The binder covers a surface of a Synechococcus nucleotidyltransferase domain protein where strands meet a short helix. Aromatic and aliphatic side chains form a hydrophobic patch there, bordered by acidic residues.

Target sequence: MEPSLERPDQIYLFGSRARGDWDGLSDTDLLVVAANKHLAETWADQVLDSGLAEDVIGLDREAWAQLPKSTSVVWRNAAKVAIPLLAERP

The starting design, a three-helix minibinder of 89 residues: HISLKDILMNSMAIKAFLASIDAEDDGGGGDDEEDEIINEAITITETNLKILDRMPIPPSEAERARRLRRRLTTQLAILKKKRAARAAA

The predicted pose of the binder on its target:
């Protein structure tokens, strides 16, 4: 039985596409969060193959959780402004 | 050591920042945090361009590396323009 294979923890949208900017000026970038690095990369590859985005990167759950505490102000900001795409489930 | 994926991740975080300030284009003026982010983003991008220039790139990744270099070069220009504009305000 493969745990957590139905969906990743979350897929985040980075960039301006969330504002309805359809004139083709922005590539879609997605970041996939999953339980571990391998799962995150596997999901990211599948999302990339589906054609939803130009670039997709995976990050494990623990690394994602540390971004608000990062010494990088760029990454602390990214964690704050990233837009979750998957609905939460009870 | 840093991979193409690591460089891309940093670029994605920088893109998220740029998108957020474009939406607030006339927001409050000189936000010290935004200036700090711009300065760090420029440093990251310049460093990653240097790394990319010296990175051994297998042929199967050549197109990705070329696209990434173009992306970083474009982002750097935008960041420097915004820093200059904010410094003049």
């Amino acid at each position: 039985m493969e745990p957590s294979l139905e969906r990743p923890d979350q897929i985040y949208l980075f960039g301006s596409r969330a504002r309805g900017d359809w004139d083709g000026l922005s590539d879609t970038d997605l970041l996939v969060v999953a339980a571990n690095k391998h799962l995150a990369e596997t999901w990211a590859d599948q999302v990339l193959d589906s054609g939803l985005a130009e670039d997709v990167i995976g990050l494990d759950r623990e690394a994602w959780a540390q971004l608000p505490k990062s010494t990088s102000v760029v990454w602390r900001n990214a964690a704050k402004v990233a837009i979750p795409l998957l609905a939460e489930r009870p | 050591h840093i991979s193409l994926k690591d460089i891309l991740m940093n670029s994605m975080a920088i893109k998220a920042f740029l998108a957020s300030i474009d939406a607030e284009d006339d927001g409050g003026g000189g936000d010290d945090e935004e200036d700090e982010i711009i300065n760090e983003a420029i440093t990251i991008t310049e460093t990653n361009l240097k790394i990319l220039d010296r990175m051994p790139i297998p042929p199967s990744e050549a197109e990705r590396a070329r696209r990434l270099r173009r992306r970083l070069t474009t982002q750097l220009a935008i960041l420097k323009k915004k820093r200059a504009a904010r410094a003049a305000a």

All structures and binding effects here come from computation rather than experiment. Each candidate carries substitutions in the template, meaning the best binder so far.

## Candidate 1

What does Ala13Leu + Glu40Leu do, given that Ala13 rests on target Trp75 and Glu40 hydrogen-bonds to target Ser72 and the backbone of Val73 and Val74?

Predicted affinity is far lower. No reliable complex emerges, so crowding at position 13 and lost hydrogen bonds at 40 are only possible causes.

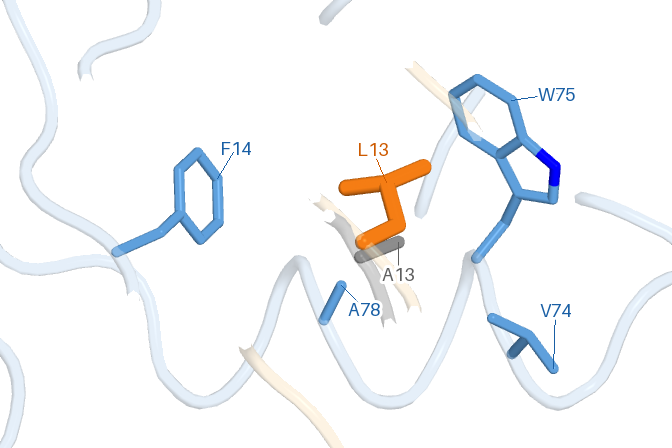
Ala13Leu, with the old side chain gray, the new one orange, and target Phe14, Val74, Trp75 and Ala78 blue. The close-ups each come from a single predicted structure, whose polar contacts are dashed; the discussion ignores those that don't recur across predictions.

## Candidate 2

How does Ala13Gly + Arg67Tyr fare, removing the methyl against target Trp75 and the salt bridge to target Glu54?

The calculation strongly disfavors it. Gly13 only grazes the target, Tyr67 hydrogen-bonds to target Asp55, and binder Glu40 loses its bond to target Val74. Glycine may loosen the helix, and tyrosine cannot replace the charge.

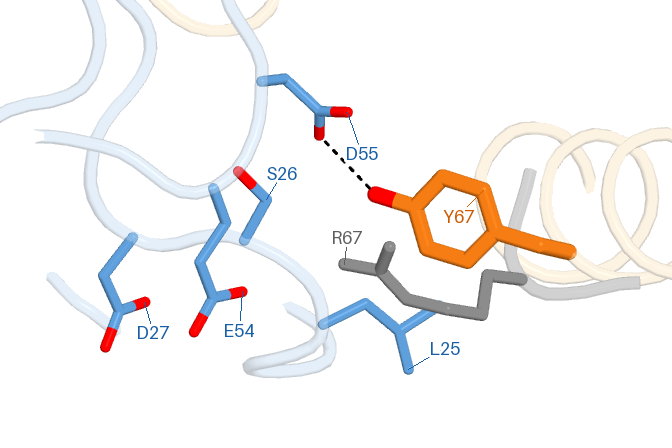
Arg67Tyr near target Glu54 and Asp55.

## Candidate 3

What follows from Ala13Ile + Glu40Asp, which enlarges the residue on target Trp75 and shortens the one bonded to target Ser72, Val73 and Val74?

It is predicted to bind much worse, with no dependable placement. Branched isoleucine may not fit, and aspartate may fall short of glutamate's partners.

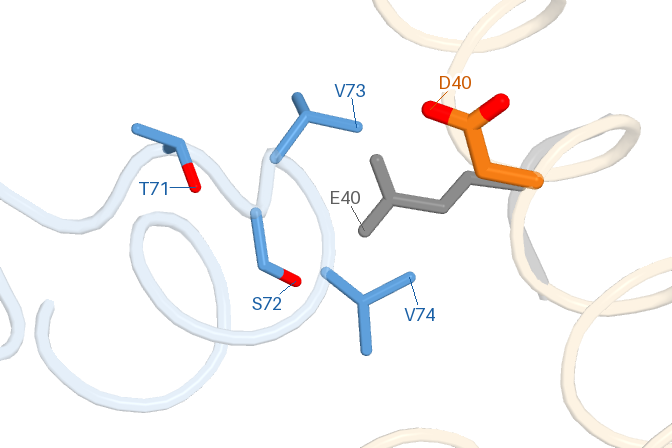
Glu40Asp, overlaid on the template's pose, with target Ser72, Val73 and Val74.

## Candidate 4

Binder Ile37 contacts target Val73, Val74 and Asn77, while Arg71 pairs with target Asp29 and Asp55. What happens with Ile37Val + Arg71Phe?

Predicted affinity decreases sharply. The binder cannot be placed with confidence, but phenylalanine would leave the acids without their partner, and valine offers less surface for packing.

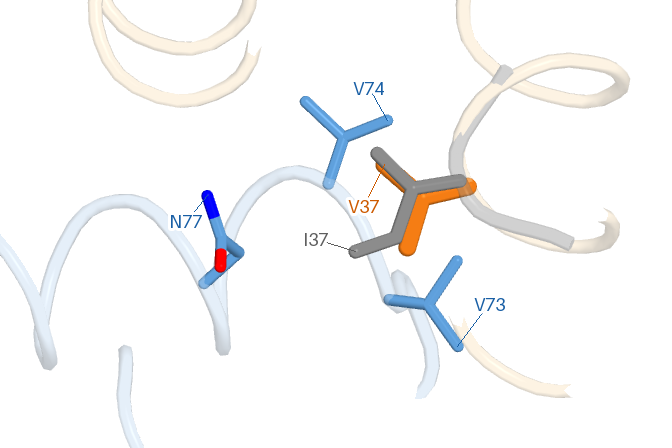
Ile37Val beside target Val73, Val74 and Asn77.

## Candidate 5

What about Lys5Asn + Glu33Asp, where Lys5 lies against target Ile57 and Glu33 skims target Lys80?

Predicted affinity is lower. Asn5 still meets target Ile57, Asp33 has no lasting contact, and binder Glu40 loses its bond to target Val74. That indirect loss may contribute.

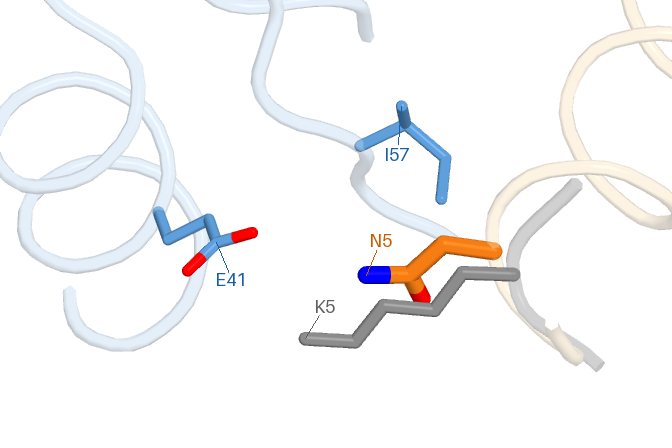
Lys5Asn with target Glu41 and Ile57.

## Candidate 6

Ala19Lys + Ile37Val adds a charge beside target Gly15 and trims the residue on target Val73, Val74 and Asn77. What is the net effect?

This candidate is predicted to bind worse. Lys19 gains a salt bridge to target Asp21, but Val37 no longer reaches target Asn77, and binder Glu40's bond to target Val74 disappears. The new ion pair apparently cannot compensate.

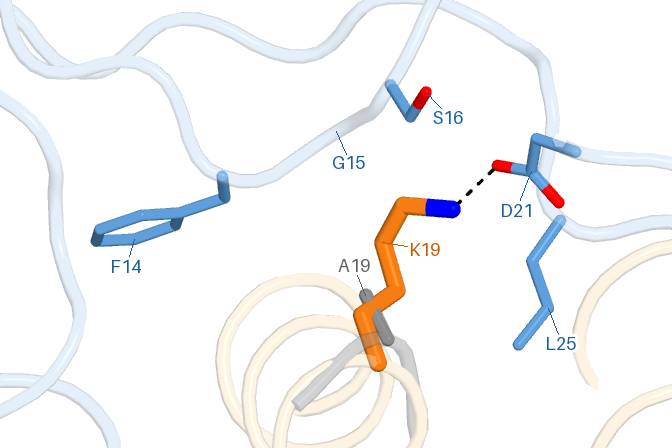
Ala19Lys near target Gly15 and Asp21.

## Candidate 7

Binder Asn10 hydrogen-bonds to target Trp75, and Ile44 leans on target Val74. How does Asn10Asp + Ile44Met compare?

Predicted affinity increases, and this becomes the template. Both residues keep their partners, so the contacts do not explain the gain. Aspartate may accept the indole's hydrogen bond more strongly, or flexible methionine may fit the valine better.

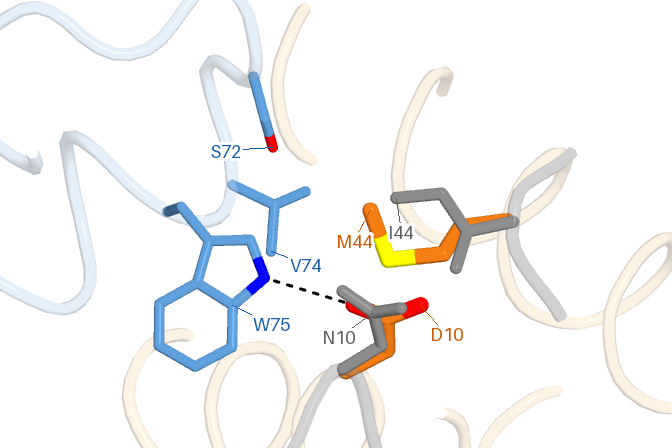
Asn10Asp + Ile44Met with target Ser72, Val74 and Trp75.

## Candidate 8

What does Asp22Ala + Ile37Tyr do, removing a like charge near target Asp21 and placing a ring where isoleucine meets target Val73, Val74 and Asn77?

It is heavily disfavored by the calculation. Ala22 makes no steady contact, and target Val74 loses both its packing with position 37 and its bond to binder Glu40. Although binder Ser20 gains a hydrogen bond to target Asn77, the ring may displace the second helix.

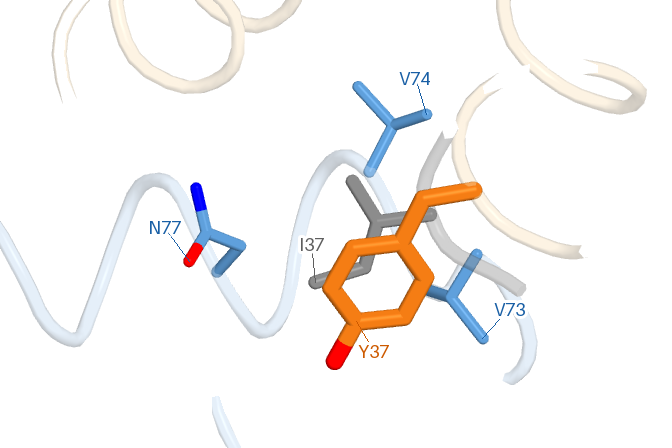
Ile37Tyr beside target Val73, Val74 and Asn77.

## Candidate 9

Binder Phe17 and Thr74 only brush target Asn77 and Asp23, respectively. What comes of Phe17Gln + Thr74Leu?

Predicted affinity is much lower. Gln17 hydrogen-bonds to target Asn77 and the Val74 backbone, and Leu74 meets target Asp23. However, binder Ala16 and Ile37 lose their packing against target Phe14 and Val74, which may cost more than the new bonds return.

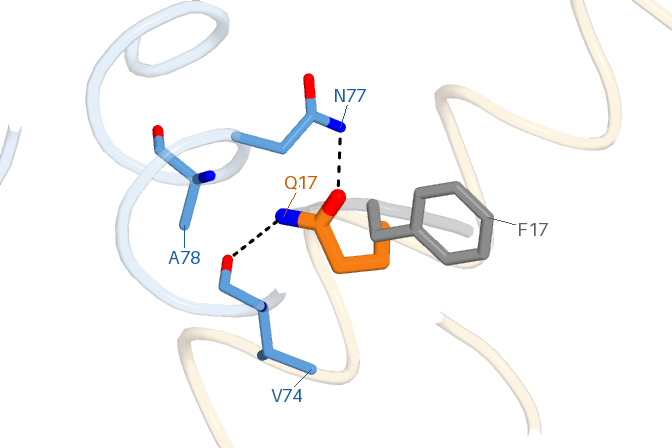
Phe17Gln with target Val74, Asn77 and Ala78.

## Candidate 10

How does Ala19Asp + Ser20Met fare, with Ala19 against target Gly15 and Ser20 just reaching target Asn77 and Val81?

Predicted affinity is about unchanged, and the template stays. Asp19 hydrogen-bonds to the backbone of target Ser16, while Met20 remains peripheral. Binder Lys15 loses its salt bridge to target Asp29, and Ala16 its contact with target Phe14, so gains and losses may cancel.

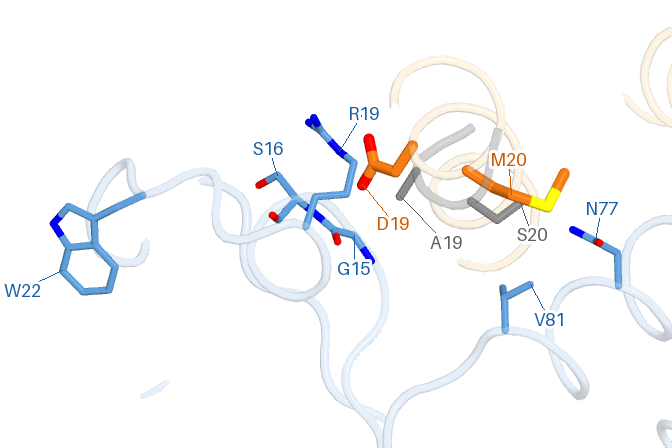
Ala19Asp + Ser20Met near target Gly15, Ser16, Asn77 and Val81.

## Candidate 11

Binder Leu8 covers target Asp55 and Ile57, while Lys15 touches target Gly15 and Trp22 and bonds to Asp29 and the Asp27 backbone. What happens with Leu8Asp + Lys15Pro?

It is predicted to bind far worse. The binder sits differently, with Asp8 at target Leu85 and Ala87 and Pro15 out of contact. Proline probably disrupts the helix, and aspartate would repel target Asp55.

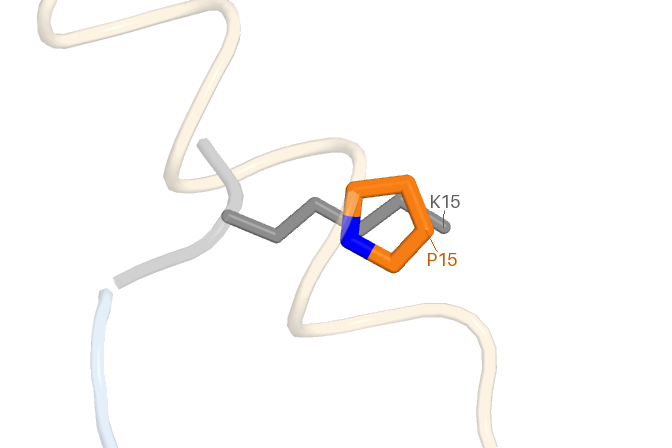
Lys15Pro, with the old binder overlaid on the new pose and no target residue near enough to draw.

## Candidate 12

What about Ile37Leu + Thr74Val, two conservative substitutions at residues that contact target Val73, Val74 and Asn77 and graze target Asp23, respectively?

Predicted affinity decreases. Leu37 keeps the same partners, and the binder's new valine skims target Trp22. The contacts offer no clear explanation, though branching at 37 may affect the fit.

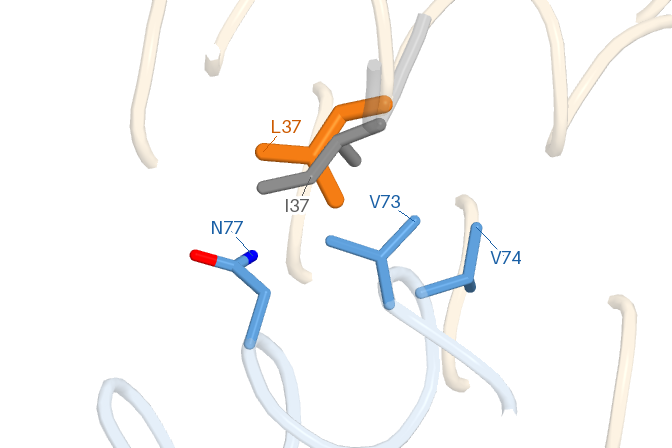
Ile37Leu beside target Val73, Val74 and Asn77.

## Candidate 13

Met9Ala + Lys15Gln shrinks the residue spanning target Ile57 and Trp75 and neutralizes the one bonded to target Asp27 and Asp29. What is the result?

The calculation favors it, making it the new template. Ala9 retains target Trp75, and Gln15 makes only glancing contacts. Binder Lys5 and Met12 lose packing with target Ile57 and Phe14, respectively, but Ala16 gains a backbone-to-backbone hydrogen bond with target Phe14. Smaller side chains may let the first helix settle against that strand, though neither substitution can be credited alone.

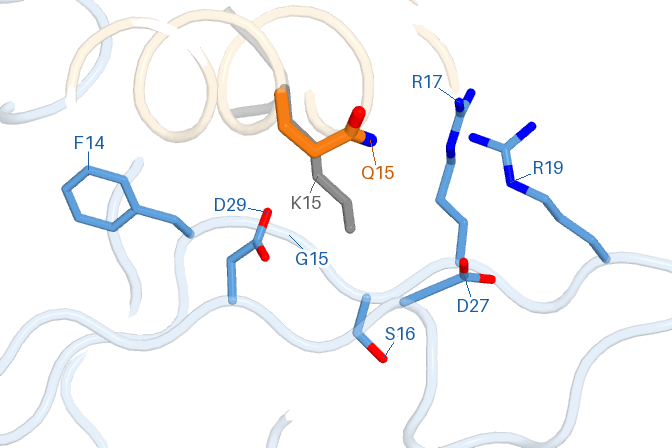
Lys15Gln with target Phe14, Gly15, Arg17, Asp27 and Asp29.

## Candidate 14

Binder Lys5 now just reaches target Glu41, and Ala13 still rests on target Trp75. How does Lys5Tyr + Ala13Phe compare?

Predicted affinity decreases greatly. Tyr5 makes little contact, while Phe13 reaches target Phe14, Leu31, Leu67, Trp75 and Ala78. Yet binder Ala16 loses its backbone bond and its contact with target Ala78, and Ser20 leaves target Val81. The ring may prop the helix away.

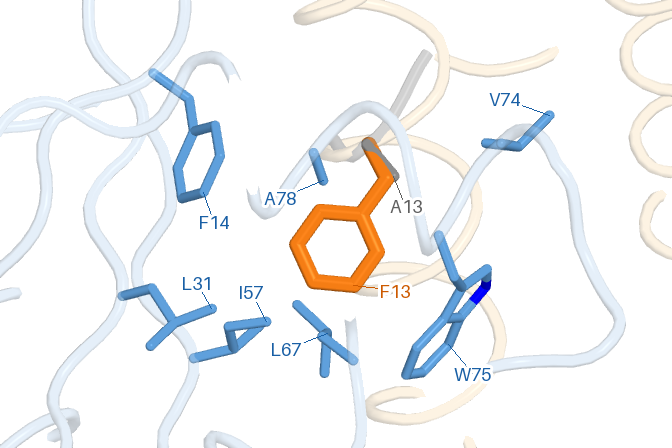
Ala13Phe among target Phe14, Leu31, Leu67, Trp75 and Ala78.

## Candidate 15

What does Glu36Met + Ile78Glu do, where Glu36 lies on target Val73 and Ile78 brushes target Arg17?

Predicted affinity hardly moves, so the template is kept. Met36 only grazes target Val73, and Glu78 has no lasting partner, suggesting that both positions contribute little.

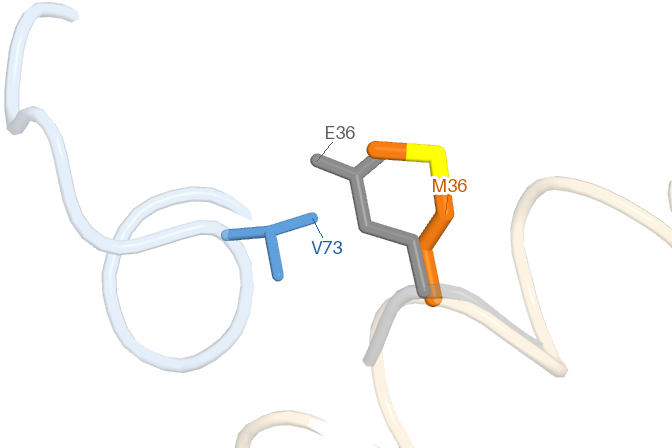
Glu36Met beside target Val73.

## Candidate 16

What follows from Glu40Ile + Arg71Lys, replacing the hydrogen-bond partner of target Ser72, Val73 and Val74 and the counterion of target Asp29 and Asp55?

The pair is disfavored by the calculation. Lys71 preserves the salt bridges, while Ile40 touches both valines without hydrogen bonding, and binder Glu36 leaves target Val73. The likely cost is the carboxylate that capped exposed backbone amides at the start of the target helix.

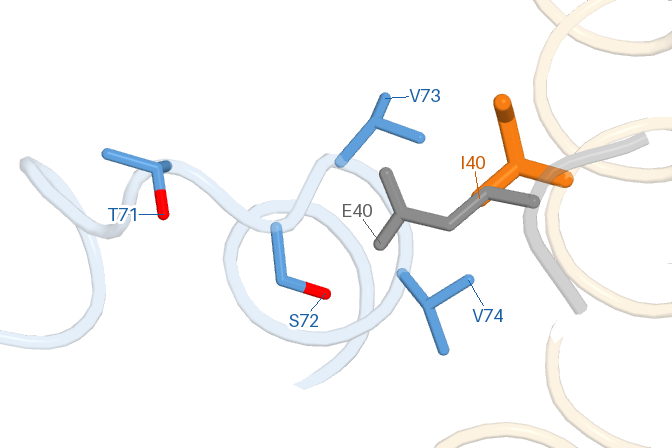
Glu40Ile with target Ser72, Val73 and Val74.

## Candidate 17

Binder Asp22 now forms a salt bridge with target Arg17, while Lys82 has no regular partner. What comes of Asp22Ala + Lys82Glu?

It is predicted to bind about as well, and the template stays. Neither new residue holds a contact. The lost bridge may be worth little because water competes for exposed charges.

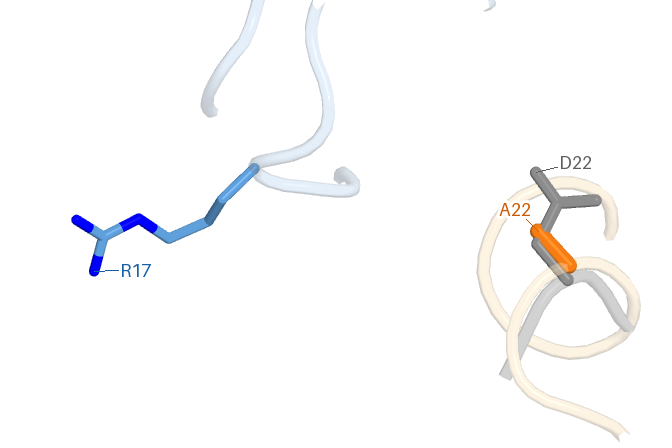
Asp22Ala near target Arg17.

## Candidate 18

How does Leu8Asn + Glu40Met fare, making the residue on target Asp55 and Ile57 polar and the partner of target Ser72, Val73 and Val74 nonpolar?

Predicted affinity is far lower. Asn8 scarcely reaches its neighbors, and Met40 touches the valines without hydrogen bonds. Packing shifts along the first helix, and binder Ala16 loses its bond to target Phe14. Two anchors probably weaken together.

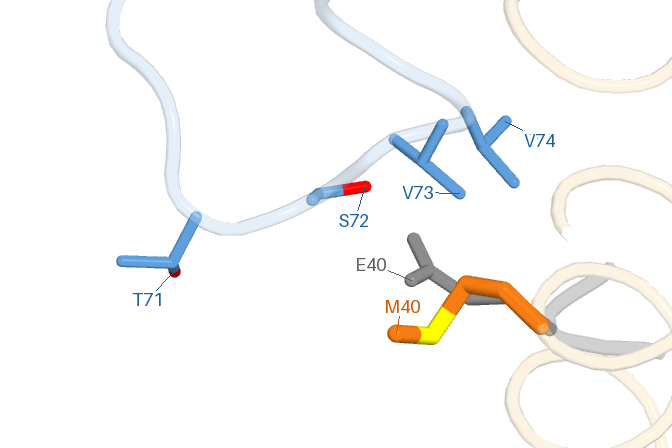
Glu40Met with target Ser72, Val73 and Val74.

## Candidate 19

Binder Ala16 sits against target Phe14 and Ala78, and Arg71 bridges target Asp29 and Asp55. What happens with Ala16Leu + Arg71Trp?

The calculation strongly disfavors it. Leu16 adds contacts with target Val81 and Ala82 but loses the backbone bond, binder Ser20 leaves target Val81, and Trp71 forms no salt bridges. Extra hydrophobic contact apparently cannot replace those polar interactions.

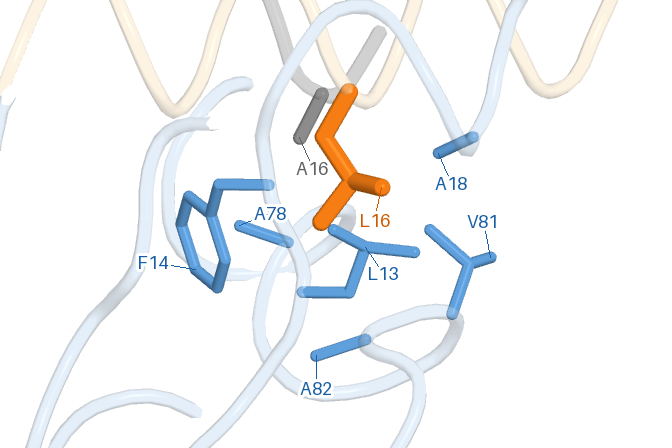
Ala16Leu among target Phe14, Ala78, Val81 and Ala82.

## What this target wants

The best design is candidate 13, which carries Met9Ala + Asn10Asp + Lys15Gln + Ile44Met and is predicted to bind far better than the start.

Its sequence: HISLKDILADSMAIQAFLASIDAEDDGGGGDDEEDEIINEAITMTETNLKILDRMPIPPSEAERARRLRRRLTTQLAILKKKRAARAAA

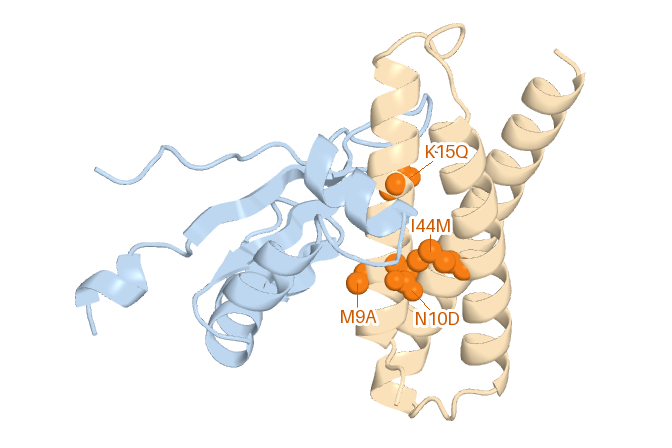
The final complex, with the target pale blue, the binder pale orange and the substituted side chains as orange spheres.

The predictions favor a first helix lying close to the target. Hydrophobic Leu8 and Met12 cover target Ile57, Ala9 and Ala13 rest on target Trp75, and Asp10 accepts a hydrogen bond from that tryptophan. Small Ala16 appears to allow a backbone bond to target Phe14.

On the second helix, they favor Glu40 capping the target helix at Ser72, Val73 and Val74, flanked by hydrophobic binder residues Ile37 and Met44. On the third, they favor positive charges at 67 and 71, facing target Asp29, Glu54 and Asp55. Binder positions 22, 36, 78 and 82 seem more tolerant.

The calculations disfavor candidates with bulk at 13 or 16, glycine at 13, proline at 15, polar residues at 8 or 17, aromatics at 67 or 71, or any tested replacement of Ile37 or Glu40. Because substitutions always come in pairs here, each single-position preference remains an inference.